The target, an HTH cro/C1-type domain-containing protein from Micrococcales: MQGTMKIPSDLGLMVMAVRKRHNLAQVELAQRLGVSQRYLSELETGRPKVLNAKLLQLLTDLGIELSFREVG

The starting binder, a nanobody: QVQLVETGGGLVQAGGSLRLSCVASGGTSNILGVGWFRQAPGKERDFVAGINWKSGTTYYQDSVKGRFTISRDNAKNTVYLQMNSLKPEDTAVYYCKADVKGEGNDDDTEDVWGRGTLVTVSS

Computed backbone of the complex, before any changes:
Amino acid sequence: MQGTMKIPSDLGLMVMAVRKRHNLAQVELAQRLGVSQRYLSELETGRPKVLNAKLLQLLTDLGIELSFREVG
Amino acid sequence: QVQLVETGGGLVQAGGSLRLSCVASGGTSNILGVGWFRQAPGKERDFVAGINWKSGTTYYQDSVKGRFTISRDNAKNTVYLQMNSLKPEDTAVYYCKADVKGEGNDDDTEDVWGRGTLVTVSS
């Protein structure tokens, strides 16, 4: 599964899709990832988050790879 | 409260094209994303393509990328799946799914599914 990110909710929907493919409730996944359910809910619904080591590790644990391409 | 109706399924020969539609109604402002899933006989329901309801950003399962295109018409609350270069292995019941924001800021989302539309690709 592959997509681009225009706004924060694009990443959030990818996180949600991965979670739901594994049949996990938000609370279950949040527990496995060591984050609060509130943090995960905010991420999935597109509230802006700092792109820090915590978020990058969460994405890695989910098997989500971020990449970039200069358009031009 | 959100309801989804799929249309456009049918019989098509390999190499052909088909366009599916998913019309959303009721509470559509709470939709976060819409996706297409498919289930072949004896198999689990698999993701095909998805679209962010607000941004229009799309994402695809690798097996359909380049052949299928998901799109939306905001004015009609409709999501489309254009299926080109169809193969017999694309034969399945296709379901539209909405990811709907939970009521009362309960945090978890709700899945809303359509009834499905059958696509048969003959060799």
């Amino acid at each position: 599964m592959q997509g681009t990110m225009k706004i924060p909710s694009d990443l959030g929907l990818m996180v949600m899709a991965v979670r739901k493919r594994h049949n996990l409730a938000q609370v279950e996944l949040a527990q496995r990832l060591g984050v609060s359910q509130r943090y995960l809910s905010e991420l999935e619904t597109g509230r802006p988050k700092v792109l820090n080591a915590k978020l990058l590790q969460l994405l890695t644990d989910l098997g989500i790879e971020l990449s970039f391409r200069e358009v031009g | 409260q959100v309801q989804l109706v799929e249309t456009g399924g049918g019989l098509v020969q390999a190499g052909g094209s088909l366009r599916l539609s998913c019309v959303a109604s009721g509470g559509t402002s709470n939709i976060l994303g819409v996706g297409w899933f498919r289930q072949a006989p004896g198999k689990e329901r698999d993701f095909v393509a998805g679209i962010n309801w607000k941004s229009g950003t799309t994402y695809y399962q690798d097996s359909v990328k380049g052949r299928f295109t998901i799109s939306r018409d905001n004015a009609k609350n409709t999501v489309y799946l254009q299926m080109n270069s169809l193969k017999p292995e694309d034969t399945a019941v296709y379901y539209c799914k909405a990811d709907v924001k939970g009521e009362g800021n309960d945090d978890d989302t709700e899945d809303v599914w359509g009834r499905g539309t059958l696509v048969t690709v003959s060799s």

The site centers on a target helix. The binder's CDR2 loop surrounds target D10 with hydrogen bonds, while acidic CDR3 residues meet target R19 and K20. Numbering runs sequentially along each chain, not by an antibody scheme, and every swap is in the binder. All structures and effects on binding here are computed, not measured.

Is the variant with T57→N, T58→V, D107→N and D111→T predicted to bind more strongly or more weakly than the start, our parent sequence? Far more weakly. In the parent, T57 hydrogen-bonds to target D10 and D111 forms a salt bridge with target K20, while T58 and D107 only graze the surface. The variant has no reliable placement, so the cause stays open.

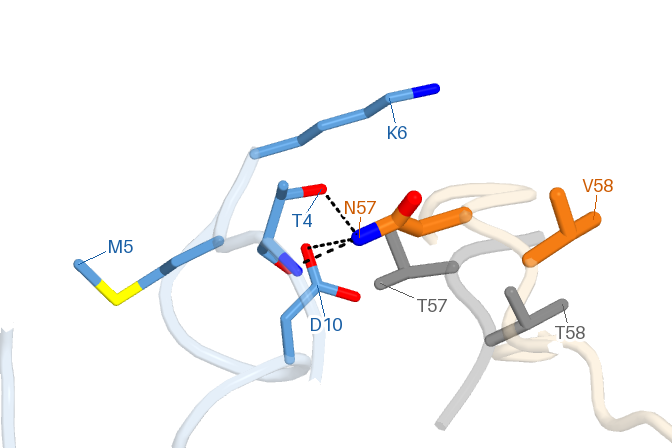
T57→N and T58→V near target K6 and D10, with old side chains gray, new ones orange and target residues blue. Only one of the repeated predictions is pictured each time, with dashes for its possible hydrogen bonds; the text counts only contacts that most of the models share.

Does T57→Y enhance predicted binding? No, it reduces it. Threonine both rests against and hydrogen-bonds to target D10. A bulky ring may not fit there, though the new arrangement is too uncertain to tell.

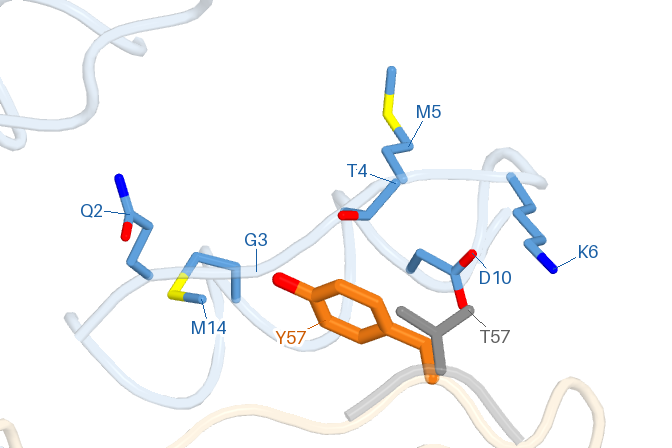
T57→Y beside target K6, D10 and M14.

Were the binder to carry S55→N, T57→H, Y59→N and K97→Q, how would it fare? Far worse, by prediction. Removing K97 should ease repulsion from target K20, but S55 and T57 supplied hydroxyls to target D10, and Y59 lay against target M1 and M14. No dependable structure shows which change matters.

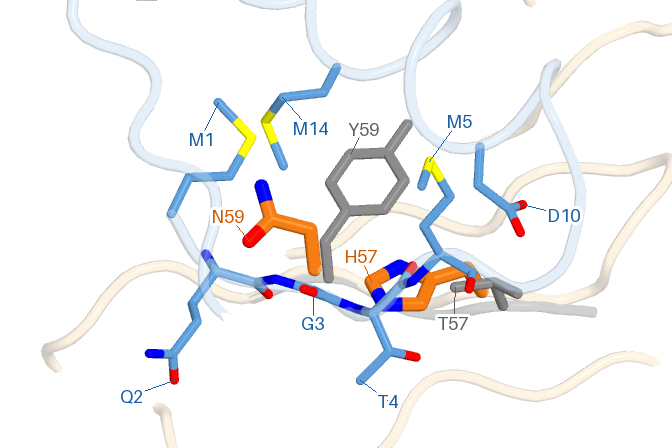
Y59→N and T57→H, overlaid on the parent's pose, near target M1, D10 and M14.

True or false: N52→L weakens predicted binding? False; it barely shifts. Asparagine hydrogen-bonds to target S9 and D10 and touches L13, whereas leucine lies against target D10, L13 and M14. Nonpolar contact apparently compensates for the lost bonds. The parent sequence stays.

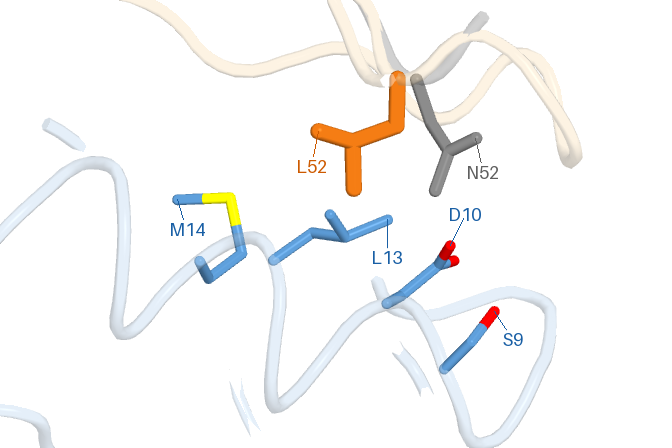
N52→L among target S9, D10, L13 and M14.

Do L32→F, T57→I, D108→Q and D111→G make a better binder? No, the prediction is much worse, with no settled binding mode. The swaps remove the hydroxyl facing target D10 and charges paired with target R19 and K20; any of these losses, or the added ring, could contribute.

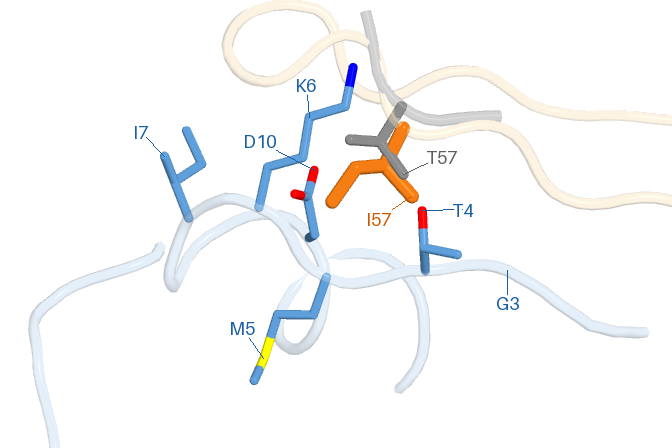
T57→I, overlaid on the parent's pose, near target K6, I7 and D10.

Would ordering Y59→W give you a better binder? No, expect an equivalent one. Tryptophan keeps tyrosine's contacts with target M1 and M14 and also reaches target L13. There seems to be room for a larger ring but little reward, and Y59 stays.

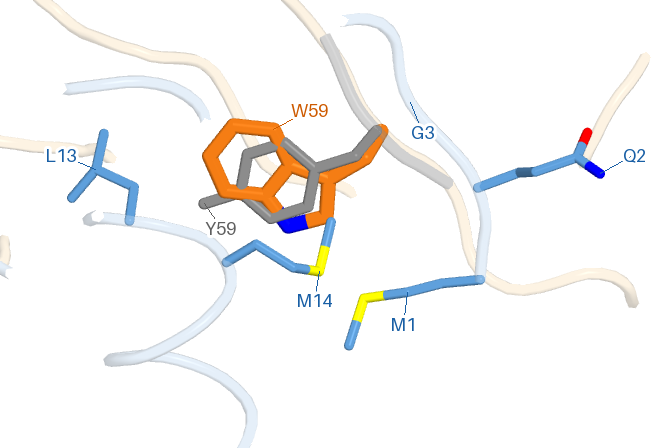
Y59→W with target M1, L13 and M14.

Which describes the variant with L32→Q, N52→H, Y59→M and T109→S, stronger or weaker? Much weaker, as computed. N52 bonded to target S9 and D10, Y59 covered target M1 and M14, and T109 met target M16 and K20. Their replacements cannot be located with confidence.

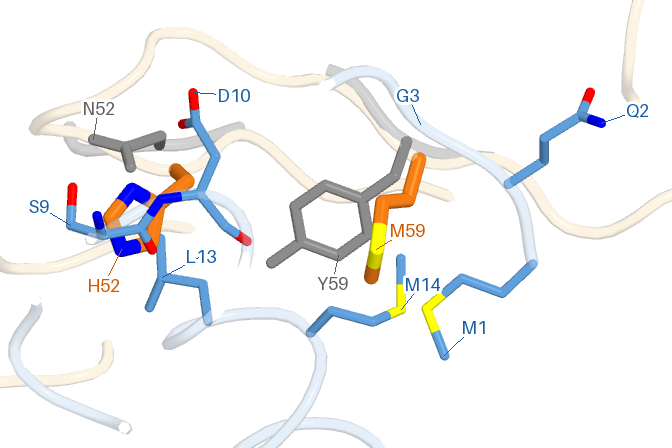
Y59→M and N52→H, overlaid on the parent's pose, near target M1, D10 and M14.

Does D107→L enhance binding? Yes, in the prediction it does. At this CDR3 position, aspartate only brushes target Q26 and S41. Leucine settles against target Q37, R38 and S41, while its backbone hydrogen-bonds to target Q26 and S41. Long polar side chains have nonpolar stems, which plausibly give leucine a surface that seats the loop. This variant becomes the parent sequence.

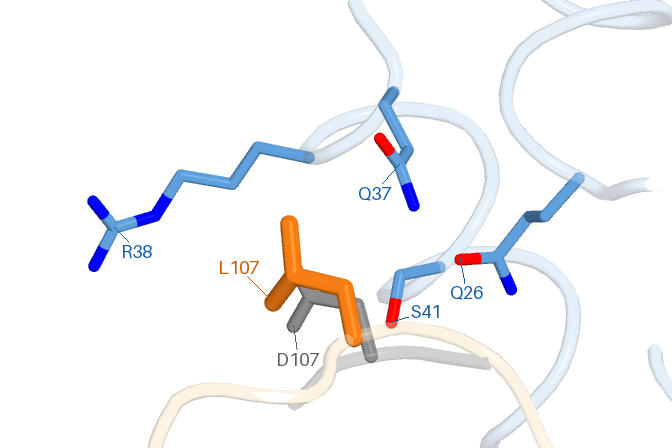
D107→L among target Q26, Q37, R38 and S41.

How would T57→S fare against this new parent? It is predicted to be on par. Serine keeps the hydrogen bond to target D10 without threonine's packing, suggesting that the hydroxyl matters more than the methyl. The parent keeps T57.

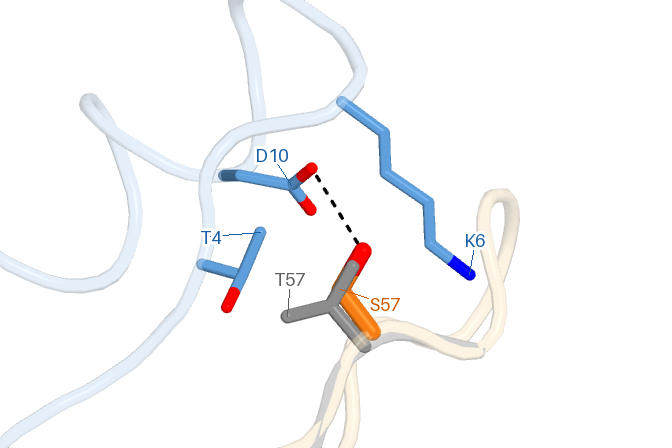
T57→S near target T4, K6 and D10.

True or false: L32→Y, Y59→F, L107→F and D111→Y together weaken binding? True, and the predicted loss is large. Y59 loses the hydroxyl that in this parent bonds to the backbone of target D10, D111 loses its charge beside target K20, and the newly seated leucine becomes a ring. The resulting geometry is unresolved.

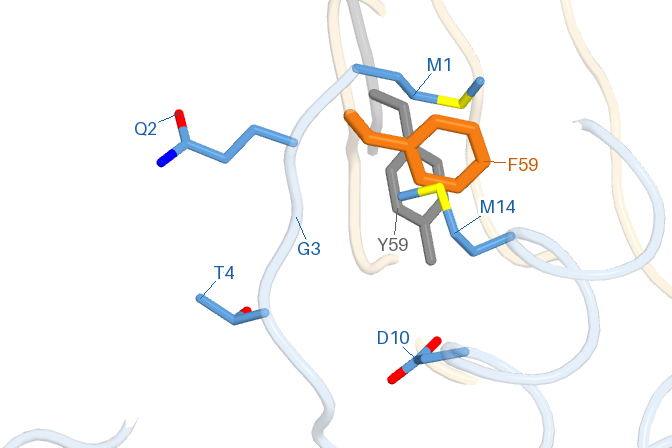
Y59→F near target M1, G3, D10 and M14.

Does L32→Y alone make a better binder? No, its modelled binding is about the same, and it is not kept. This CDR1 leucine skims target L13, M16 and T45, while tyrosine rests on target T45. The previous loss therefore probably involves the other swaps.

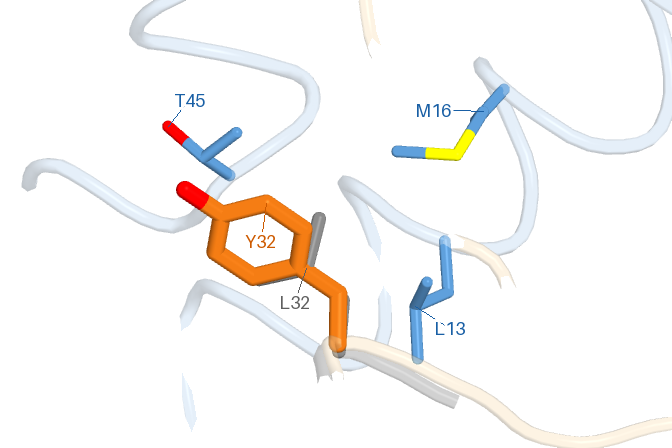
L32→Y with target L13, M16 and T45.

Would ordering L32→R, G33→V, N52→S and T57→I get you a better binder? No, expect a far worse one. Two of the binder's hydrogen-bonding partners for target D10 change, while charge and bulk arrive near target L13. Without a trustworthy structure or separate swaps, these effects remain entangled.

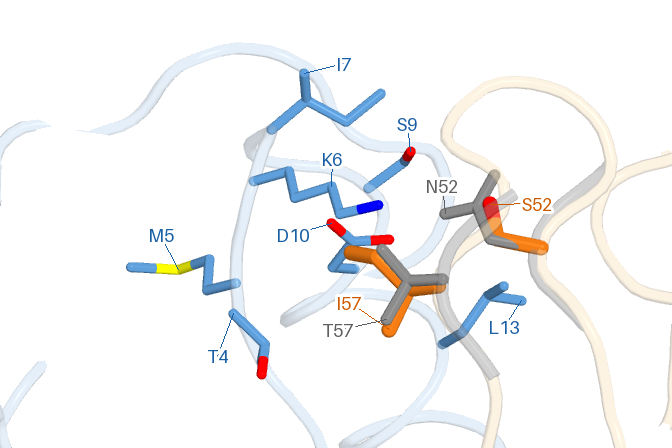
T57→I and N52→S, overlaid on the parent's pose, near target S9, D10 and L13.

Is the N52→T variant stronger or weaker than the parent sequence? Weaker, by prediction. Threonine still bonds to target D10 and touches L13, but loses target S9, and binder Y59 shifts from target M14 toward A17. It may be too short to offer either asparagine's bonds or leucine's broader packing.

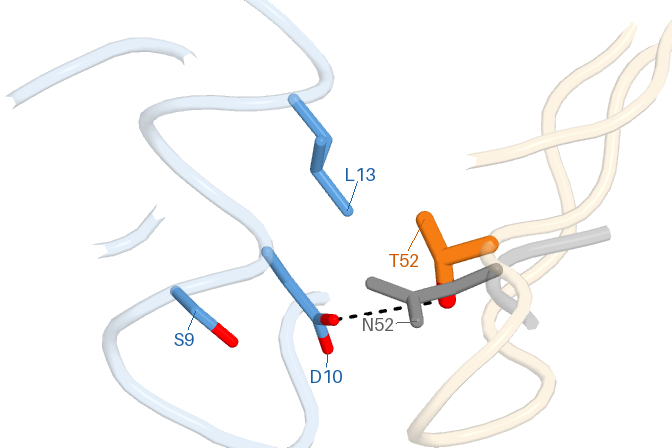
N52→T beside target S9, D10 and L13.

Do G33→F, S55→P, D108→L and T109→I enhance binding? No, computed binding falls sharply, and no clear pose emerges. Nonpolar side chains replace polar partners of target D10, R19 and K20, while proline constrains CDR2 and a ring replaces glycine. No single swap can be blamed.

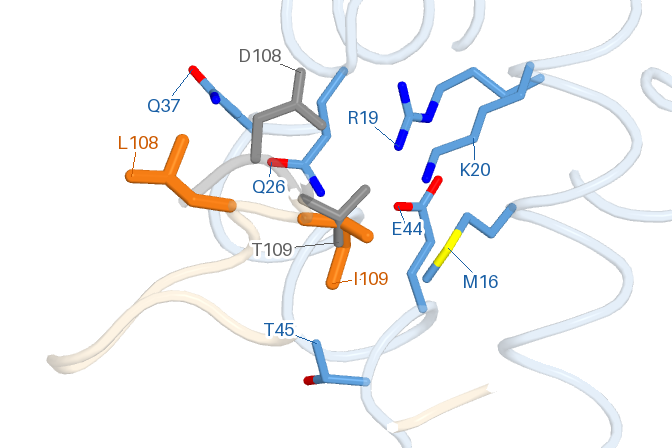
T109→I and D108→L, overlaid on the parent's pose, near target M16, R19 and K20.

Were the binder to carry just G33→D, how would it fare? It is predicted to do far worse. Glycine sits at the edge of target L13, where aspartate could crowd the interface, bury a charge or strain CDR1. These are inferences, since the variant cannot be placed reliably.

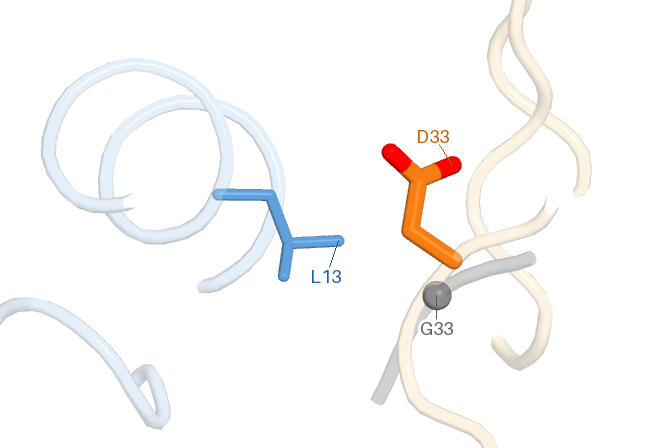
G33→D beside target L13.

True or false: L32→N, G33→K, S55→F and D99→Y make a weaker binder? True, by a wide predicted margin. Glycine again gives way to a charged residue, and the hydroxyl of S55 and charge of D99 are lost to target D10 and K20. The new contacts are unknown.

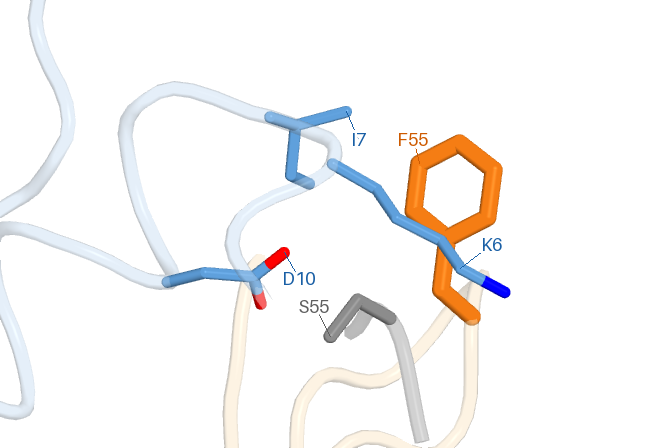
S55→F near target K6, I7 and D10.

Does D99→T make a better binder? No, it is modelled as a worse one. Threonine preserves aspartate's contact with target M16 but not its salt bridge to target K20, so the negative charge appears useful.

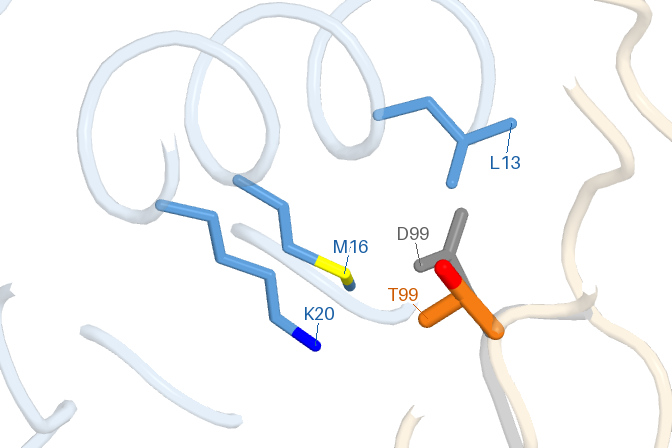
D99→T with target L13, M16 and K20.

Would ordering N52→L, T57→S, K101→Q and D108→K give you a better binder? Yes, by prediction, and all four swaps are kept. L52 trades hydrogen bonds for packing across target D10, L13 and M14, while S57 keeps its bond to target D10 and adds one to the backbone of target K6. Q101 grazes target T45, where lysine had no lasting contact. K108 gives up target R19 and Q26, but an acid near target E44 is also gone. The swaps at 52 and 57 were each neutral alone, and the gain cannot be assigned to any one change.

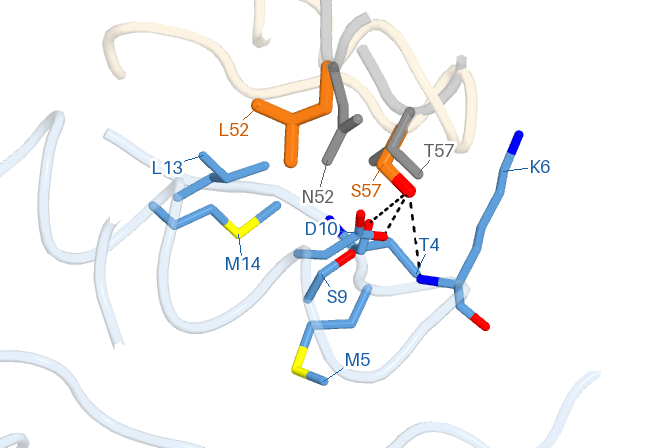
N52→L and T57→S among target K6, D10, L13 and M14.

The best design overall carries N52→L, T57→S, K101→Q, D107→L and D108→K: QVQLVETGGGLVQAGGSLRLSCVASGGTSNILGVGWFRQAPGKERDFVAGILWKSGSTYYQDSVKGRFTISRDNAKNTVYLQMNSLKPEDTAVYYCKADVQGEGNDLKTEDVWGRGTLVTVSS

It is predicted to bind far better than the start, with moderate confidence in the modelled interface.

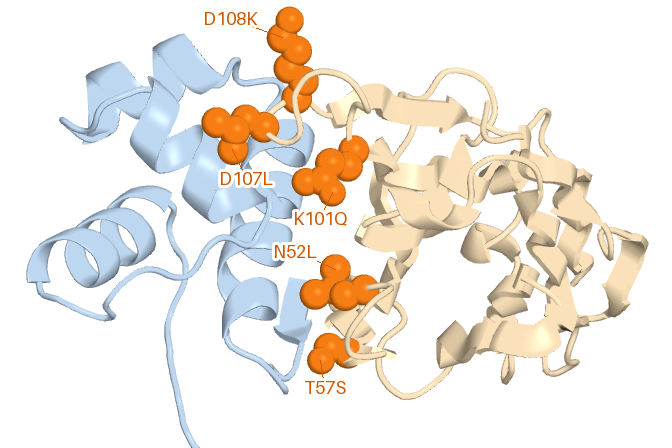
The final complex, with the target pale blue, the binder pale orange and side chains changed from the start as orange spheres.

For this target, the predictions favor small hydroxyl side chains at binder positions 55 and 57, facing target D10, although 55 was never varied alone. Position 52 accepts asparagine for bonding or leucine for packing, and 59 accepts tyrosine or tryptophan against target M1. They also favor an acid at 99 for target K20; binder D111 pairs with the same lysine but changed only in groups. Leucine at 107, against target R38 and S41, is the only single swap that improves predicted binding, while the salt bridge from 108 appears dispensable in the final combination.

The predictions argue against aspartate in place of G33, tyrosine at 57, and threonine at 52 or 99. Every variant that replaces G33 or gives up a small hydroxyl side chain at 55 or 57 fares worse, so preserve those features while exploring nonpolar contact from CDR3.